The target is a peptidylprolyl isomerase, with the sequence: MSAQLEKKVLTPGDGVTKPQAGKKVTVHYDGRFPDGKQFDSSRSRGKPFQFTLGAGEVIKGWDQGVATMTLGEKALFTIPYQLAYGERGYPPVIPPKATLVFEVELLAV

The starting binder is a nanobody (VHH), numbered sequentially along its chain: QLQLVESGGGLVQAGGSMRLSCAASRNVVDYPMGWHRQAPGKQRELVAKIIFGLTDYADSVKGRFTISRDNTKNTVYLQMNSLKVEDTAVYYCAAYDVLRLLAYWGQGTQVTVSS

Co-folded model of the target and the binder:
Amino acid sequence: MSAQLEKKVLTPGDGVTKPQAGKKVTVHYDGRFPDGKQFDSSRSRGKPFQFTLGAGEVIKGWDQGVATMTLGEKALFTIPYQLAYGERGYPPVIPPKATLVFEVELLAV
Amino acid sequence: QLQLVESGGGLVQAGGSMRLSCAASRNVVDYPMGWHRQAPGKQRELVAKIIFGLTDYADSVKGRFTISRDNTKNTVYLQMNSLKVEDTAVYYCAAYDVLRLLAYWGQGTQVTVSS
Repeated sequence: MSAQLEKKVLTPGDGVTKPQAGKKVTVHYDGRFPDGKQFDSSRSRGKPFQFTLGAGEVIKGWDQGVATMTLGEKALFTIPYQLAYGERGYPPVIPPKATLVFEVELLAV
Repeated sequence: QLQLVESGGGLVQAGGSMRLSCAASRNVVDYPMGWHRQAPGKQRELVAKIIFGLTDYADSVKGRFTISRDNTKNTVYLQMNSLKVEDTAVYYCAAYDVLRLLAYWGQGTQVTVSS
């Protein structure tokens, strides 16, 4: 199997309002390792995360995954390391070749 | 922009203790954070990290150093006990923005352990 993003919809969005490449999107997220241990969360800080979609500001799995969402959607993305932080990881937080699980909620487009 | 300011460094005799503080300018509740150090002529090395209350340490400091945080004060601490001369270094606080592949660093605080 080639490295592909897995998506599970937890809460449907409106089904029509899509984020656009090159535009800023606003999300809440929780990041975990496959064993369930958390490594980051915007919800704990009470501050949504904003990035420009499709611009490489975030890992590839995020650019690919968030592009499939509609406004209000909450989805669980399982992101293989090839679409995340690669063979190097992001020390000291993300180890090499780490598969990551992100819950992402699309708050604004 | 997130700013980090270390304090608490100084001169201490071997065997002594010292506590470093790292104050953040913004909310860092459950943000992945760590302490690094750089001894003269050496590369910067990770000393301790704290990720959602889970802590980990370099082998050289395990059992002697403790990282902790007070989320109400946006402050991370490094308690250093049983200090050795080889612990002499500039100590840096870091916060890791893993999504943006960025790290925010403080200016560092000097710790000097005399024998």

All structures and effects on binding described here are computed, not measured.

## Mutant 1: Y31R

In silico, Y31R should raise affinity for the target. In the binder's CDR1 loop, Y31 rests against target R45, and its replacement puts a positive charge near that same arginine. Like charges ordinarily repel, so the contacts do not explain the gain. The mutation is carried forward.

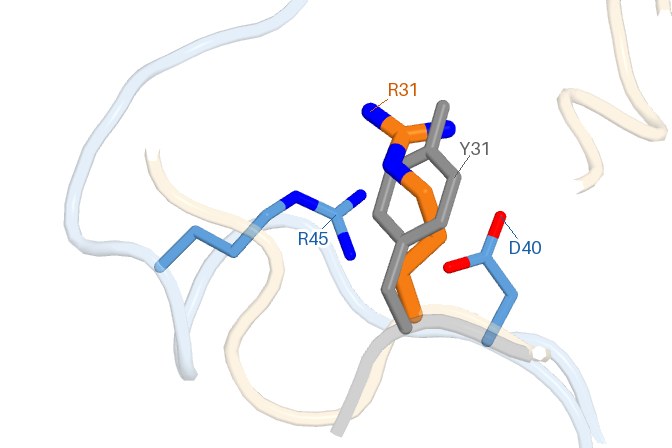
Y31R beside target D40 and R45, with the old side chain in gray, the new one in orange and target residues in blue. These views use one predicted model apiece and draw its polar contacts as dashes; the text goes by what most predictions agree on, which may be fewer bonds.

## Mutant 2: V98G

Once V98G is introduced, the binder is predicted to hold the target far more loosely than the best design so far. In CDR3, V98 touches target Y85, Y90, V93 and I94, and its backbone hydrogen-bonds to Y85. The glycine mutant cannot be placed reliably on the target. Losing the branched side chain probably both empties a hydrophobic space and loosens the loop. V98 stays.

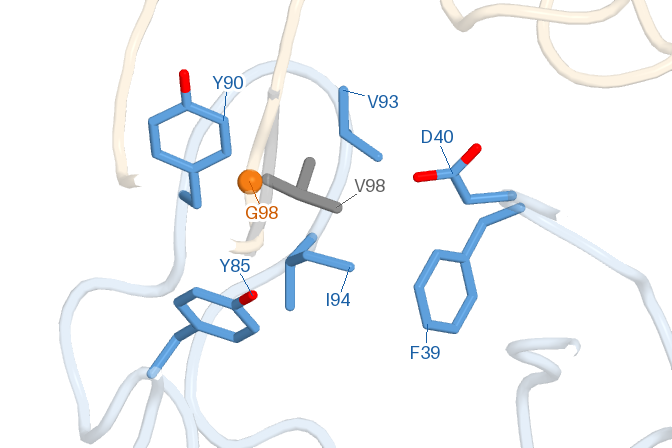
V98G with target F39, D40, Y85, Y90, V93 and I94.

## Mutant 3: Y96V

With Y96V in place, predicted binding falls. The CDR3 tyrosine lies against target P92 and V93, whereas valine meets Y90 and V93. A backbone hydrogen bond to target Y90 also passes from binder L102 to L101. The smaller side chain seems to give up P92 and let the loop settle differently, and Y96 is retained.

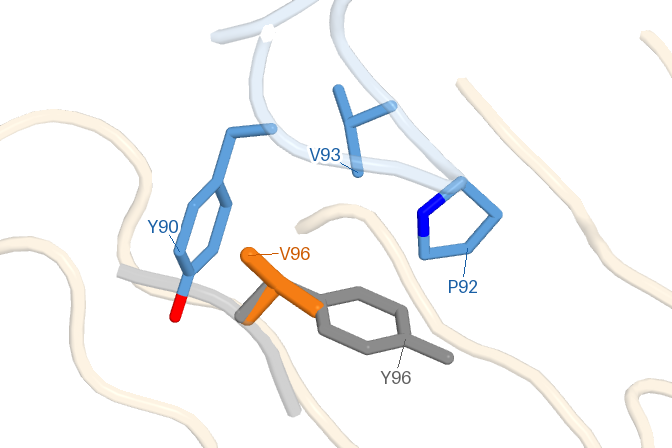
Y96V with target Y90, P92 and V93.

## Mutant 4: L102I

If L102I is made, the mutant is expected to roughly match the best design so far. This CDR3 residue hydrogen-bonds to target Y90 through its backbone, which isoleucine can do just as leucine does. The design keeps L102.

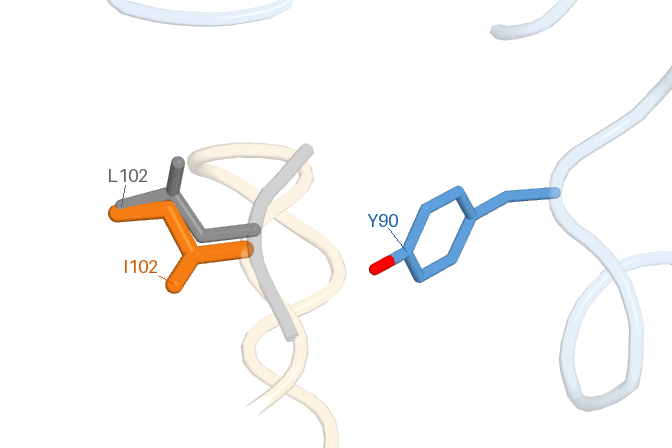
L102I beside target Y90.

## Mutant 5: L101R

L101R pushes computed binding upward. Arginine preserves the contacts that this CDR3 leucine makes with target Y85 and Y90, and adds a hydrogen bond to the backbone of target G56. The likely advantage is that its long hydrocarbon stem can lie against aromatic rings while its polar tip reaches a backbone carbonyl. L101R joins Y31R in the design.

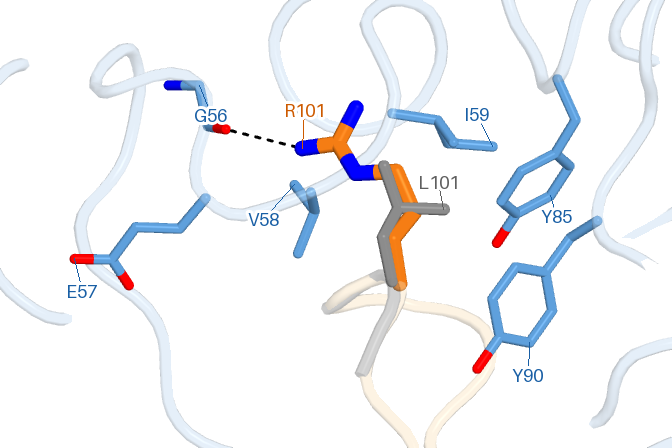
L101R with target G56 to I59, Y85 and Y90.

## Mutant 6: F52M

In silico, F52M should not appreciably alter affinity. In CDR2, F52 covers target Q38, F39 and D40. Methionine keeps Q38 and F39, while binder V98 loses touch with target F39. A flexible hydrophobic side chain appears to be an adequate substitute for the ring, but the mutation is not adopted.

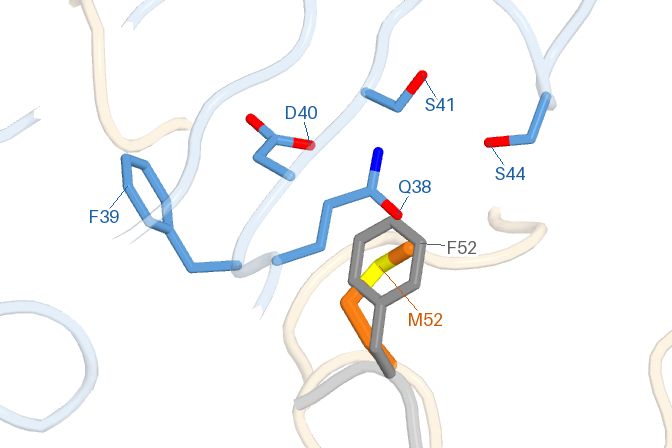
F52M with target Q38 to S41 and S44.

## Mutant 7: L102T

Once it carries L102T, the binder is predicted to bind much as before. The backbone hydrogen bond to target Y90 survives the change to a small polar residue. Together with L102I, this suggests that the main chain does the work at this position. L102 remains.

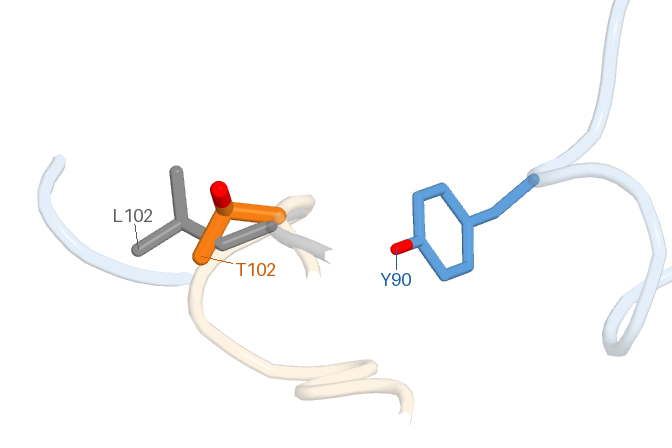
L102T beside target Y90.

## Mutant 8: L99M and A103D

With L99M and A103D in place in CDR3, modelled binding rises. M99 occupies the same aromatic pocket as leucine, formed by target Y29, F49, W62 and F102. Whereas A103 only grazes target Y90, D103 rests against it and forms a hydrogen bond, a natural pairing for a carboxylate and a tyrosine.

Nearby, binder R101 gains contact with target V58 and a backbone hydrogen bond to Y90, and binder V98 trades target Y85 and I94 for D40. The added bonding to Y90 is a plausible cause of the gain, but neither mutation is tested alone, so neither can take the credit. Both are carried forward.

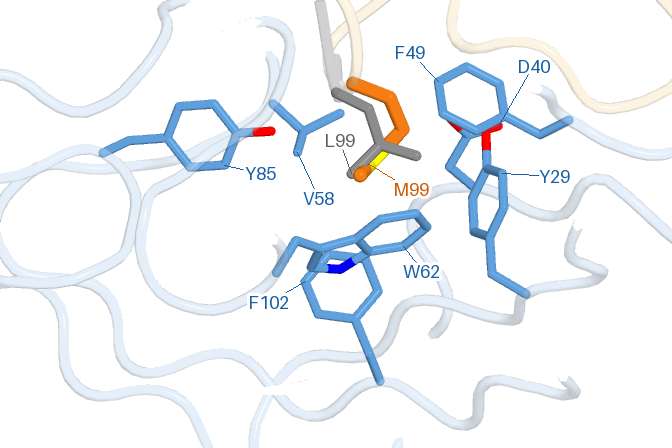
L99M with target Y29, D40, F49, V58, W62, Y85 and F102.

## Mutant 9: P32L

If P32L is made, the best design so far is expected to remain much the better binder. In CDR1, P32 sits against target V93. Leucine reaches P92 as well, and binder V98 regains target Y85 and I94. However, binder V29, K49 and I51 lose their packing against target S44, P92 and V93, respectively. Compact, rigid proline may be what keeps these neighbours seated, and it is retained.

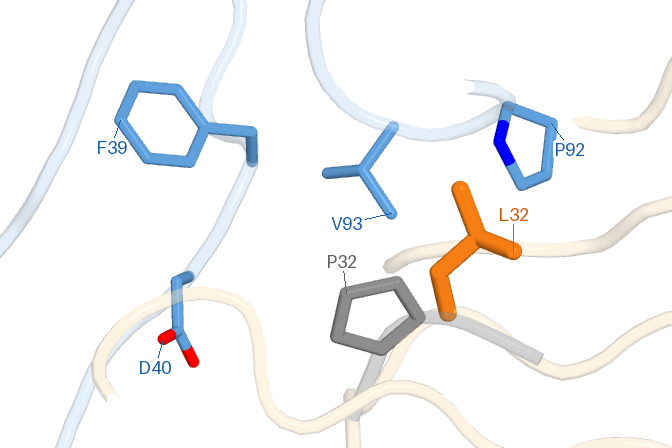
P32L with target F39, D40, P92 and V93.

## Mutant 10: R31Q

R31Q leaves computed binding essentially where it is. Glutamine removes the positive charge near target R45 and makes only glancing contact with it. Since a neutral residue does about as well, the earlier gain at binder position 31 may owe more to losing tyrosine than to acquiring arginine. R31 stays.

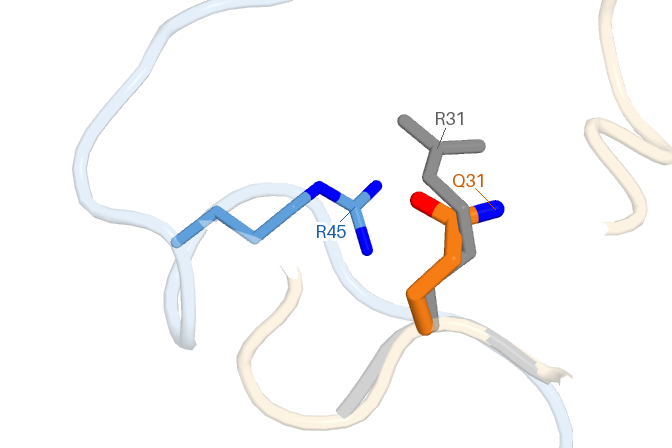
R31Q beside target R45.

## Mutant 11: Y96E

In silico, Y96E should lower affinity sharply. The tyrosine's contacts with target P92 and V93 disappear, and the binder takes a different pose in which E96 forms a salt bridge with target R88. A charged group is a poor partner for proline and valine, and the new ion pair apparently cannot compensate. As with Y96V, the result argues for the ring, which is kept.

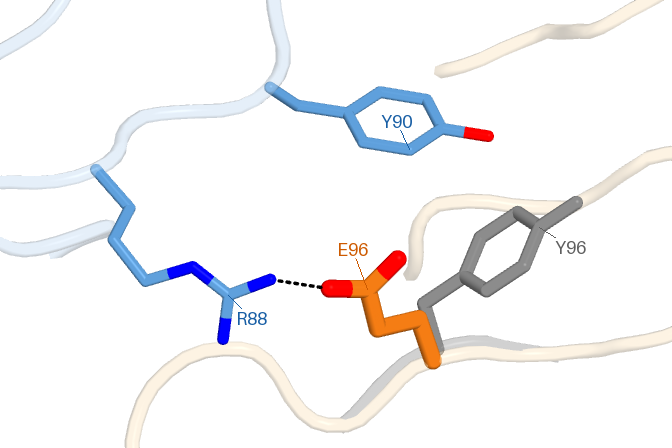
Y96E with target R88 and Y90, the earlier binder superimposed on the mutant's pose.

## Mutant 12: R31H and R100Y

Once R31H and R100Y are introduced, the binder is predicted to bind far more loosely. In CDR3, R100 lies against target F49 and hydrogen-bonds to the backbone of Q50, whereas Y100 finds no lasting partner. H31 is no longer beside target R45 and just brushes E57. The pose shifts, and binder V29 and D30 let go of target S44. Losing the R100 contacts may be responsible, but the two mutations cannot be separated here. Neither is kept.

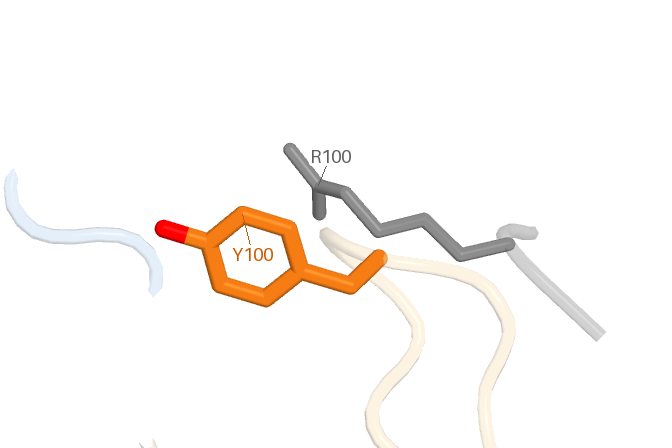
R100Y, with the earlier binder superimposed on the mutant's pose and no target residue within drawing range.

## Mutant 13: I51L and V98K

With I51L and V98K in place, predicted binding falls steeply. The binder adopts another pose, in which CDR2 residue 51 touches target Y85, V93 and I94 instead of F39 and V93. K98 meets target I59 and Y85, giving up valine's contacts with F39, D40, Y90 and V93 and its backbone hydrogen bond to Y85. A long, charged lysine plausibly fits this largely hydrophobic site badly, although I51L may contribute. Both mutations are discarded.

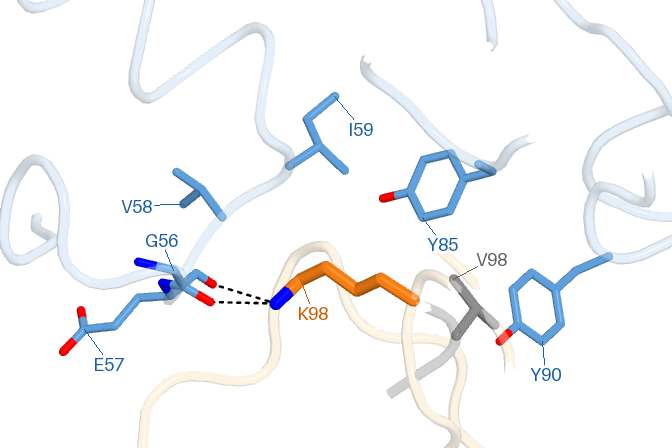
V98K with target G56 to I59, Y85 and Y90, the earlier binder superimposed on the mutant's pose.

## Mutant 14: F52M

If F52M is made again, now alongside M99 and D103, the mutant is expected to be about level with the best design so far. Methionine holds target Q38, F39 and D40 but not S41, and binder V98 exchanges target F39, D40 and Y90 for Y85 and I94. The substitution thus appears tolerated in both backgrounds, and F52 again stays.

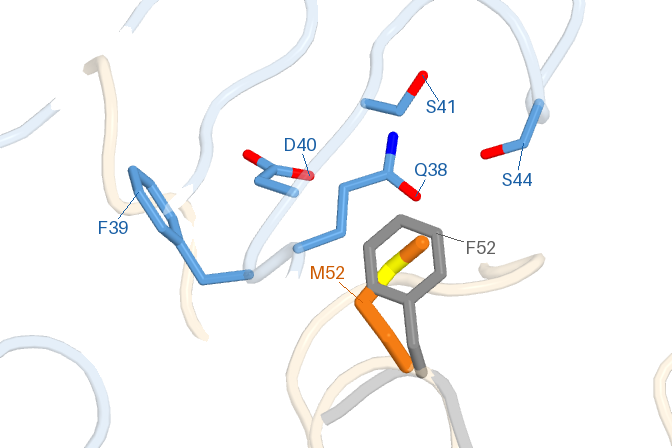
F52M alongside target Q38 to S41 and S44.

## Mutant 15: R100N

R100N pushes computed binding far downward. Arginine contacts target F49 and the backbone of Q50, but no dependable pose emerges with asparagine. The shorter, neutral side chain probably cannot both lie along the ring and reach the backbone. This single mutation points to the importance of R100 more directly than mutant 12 does, and the arginine is retained.

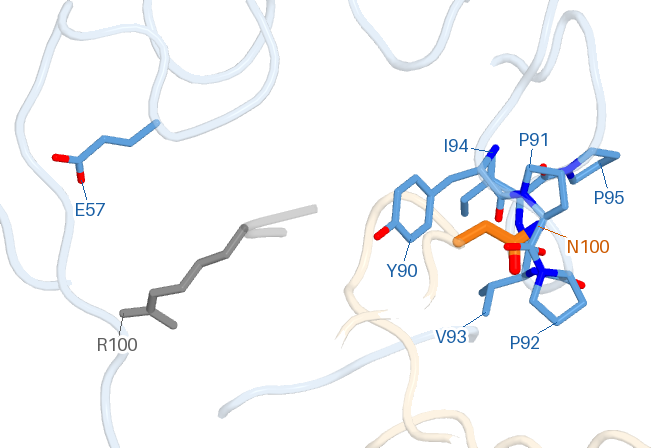
R100N superimposed on the earlier design's pose, with target E57 and Y90 to P95.

## Mutant 16: F52H

In silico, F52H should leave affinity about the same. Phenylalanine spans target Q38 to S41, whereas histidine touches only Q38 and hydrogen-bonds to it. Contact with target D40 also passes from binder V98 to P32. The polar bond may offset the smaller contact surface, or the position may simply be permissive, as methionine suggests. The mutation is not adopted.

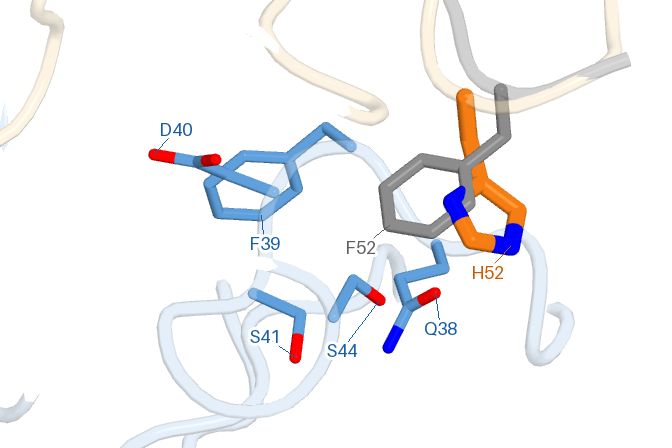
F52H with target Q38 to S41 and S44.

## Mutant 17: L54K

Once it carries L54K, the binder is predicted to bind about as well as before. In CDR2, L54 leans on target K37, which the new lysine scarcely reaches. That contact therefore seems to contribute little. L54 remains.

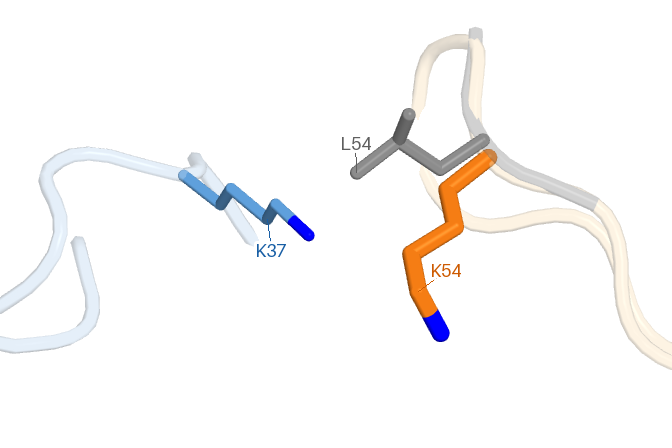
L54K beside target K37.

## Mutant 18: P32W

With P32W in place, modelled binding drops greatly. Tryptophan keeps target V93 and adds a hydrogen bond to the backbone of F39, while binder V98 gains target I94. Yet binder N27 loses its hydrogen bond and packing with target R45, and binder V29 parts from target S44. As with leucine, a larger residue seems to win local contacts at the expense of the rest of CDR1. P32 stays.

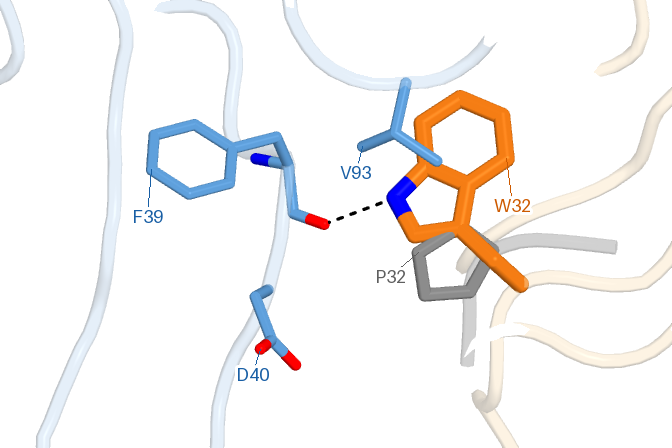
P32W with target F39, D40 and V93.

## The resulting design

The best design overall is mutant 8, which carries Y31R, L99M, L101R and A103D. It is predicted to bind far better than the starting nanobody, and its interface is modelled with confidence.

Its sequence is: QLQLVESGGGLVQAGGSMRLSCAASRNVVDRPMGWHRQAPGKQRELVAKIIFGLTDYADSVKGRFTISRDNTKNTVYLQMNSLKVEDTAVYYCAAYDVMRRLDYWGQGTQVTVSS

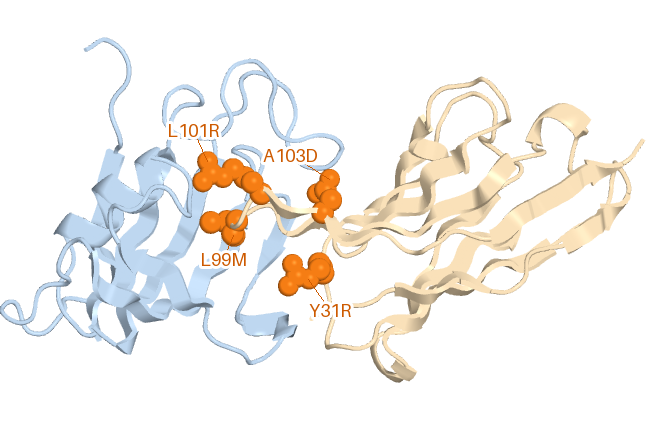
The whole final complex, with the target in pale blue, the binder in pale orange and the side chains that differ from the start as orange spheres.

## What the target wants from a binder

The predictions favor an interface built around CDR3. Binder position 98 suits a compact hydrophobic valine, and position 99 fills the target's aromatic pocket with methionine or leucine. Arginine is preferred at both 100 and 101, where a long side chain can lie against aromatic rings and hydrogen-bond to the target backbone, at Q50 and at G56 to V58, respectively. Tyrosine at 96 covers target P92 and V93. Aspartate at 103 bonds to target Y90, although its benefit is seen only together with M99.

In CDR1, the predictions favor proline at 32, with binder N27, V29 and D30 seated against target S44 and R45, and arginine or glutamine over tyrosine at 31. Binder positions 52, 54 and 102 accept the substitutions tried, with the backbone bond from 102 to target Y90 preserved in both of its variants.

The changes to avoid are enlarging P32, replacing Y96 with a small or acidic residue, stripping V98 of its side chain and shortening R100. Lysine at 98 and tyrosine at 100 are also suspect, though each is tested only in a pair. A new hydrogen bond or salt bridge is not expected to help when it comes at the cost of the pose or of the surrounding contacts.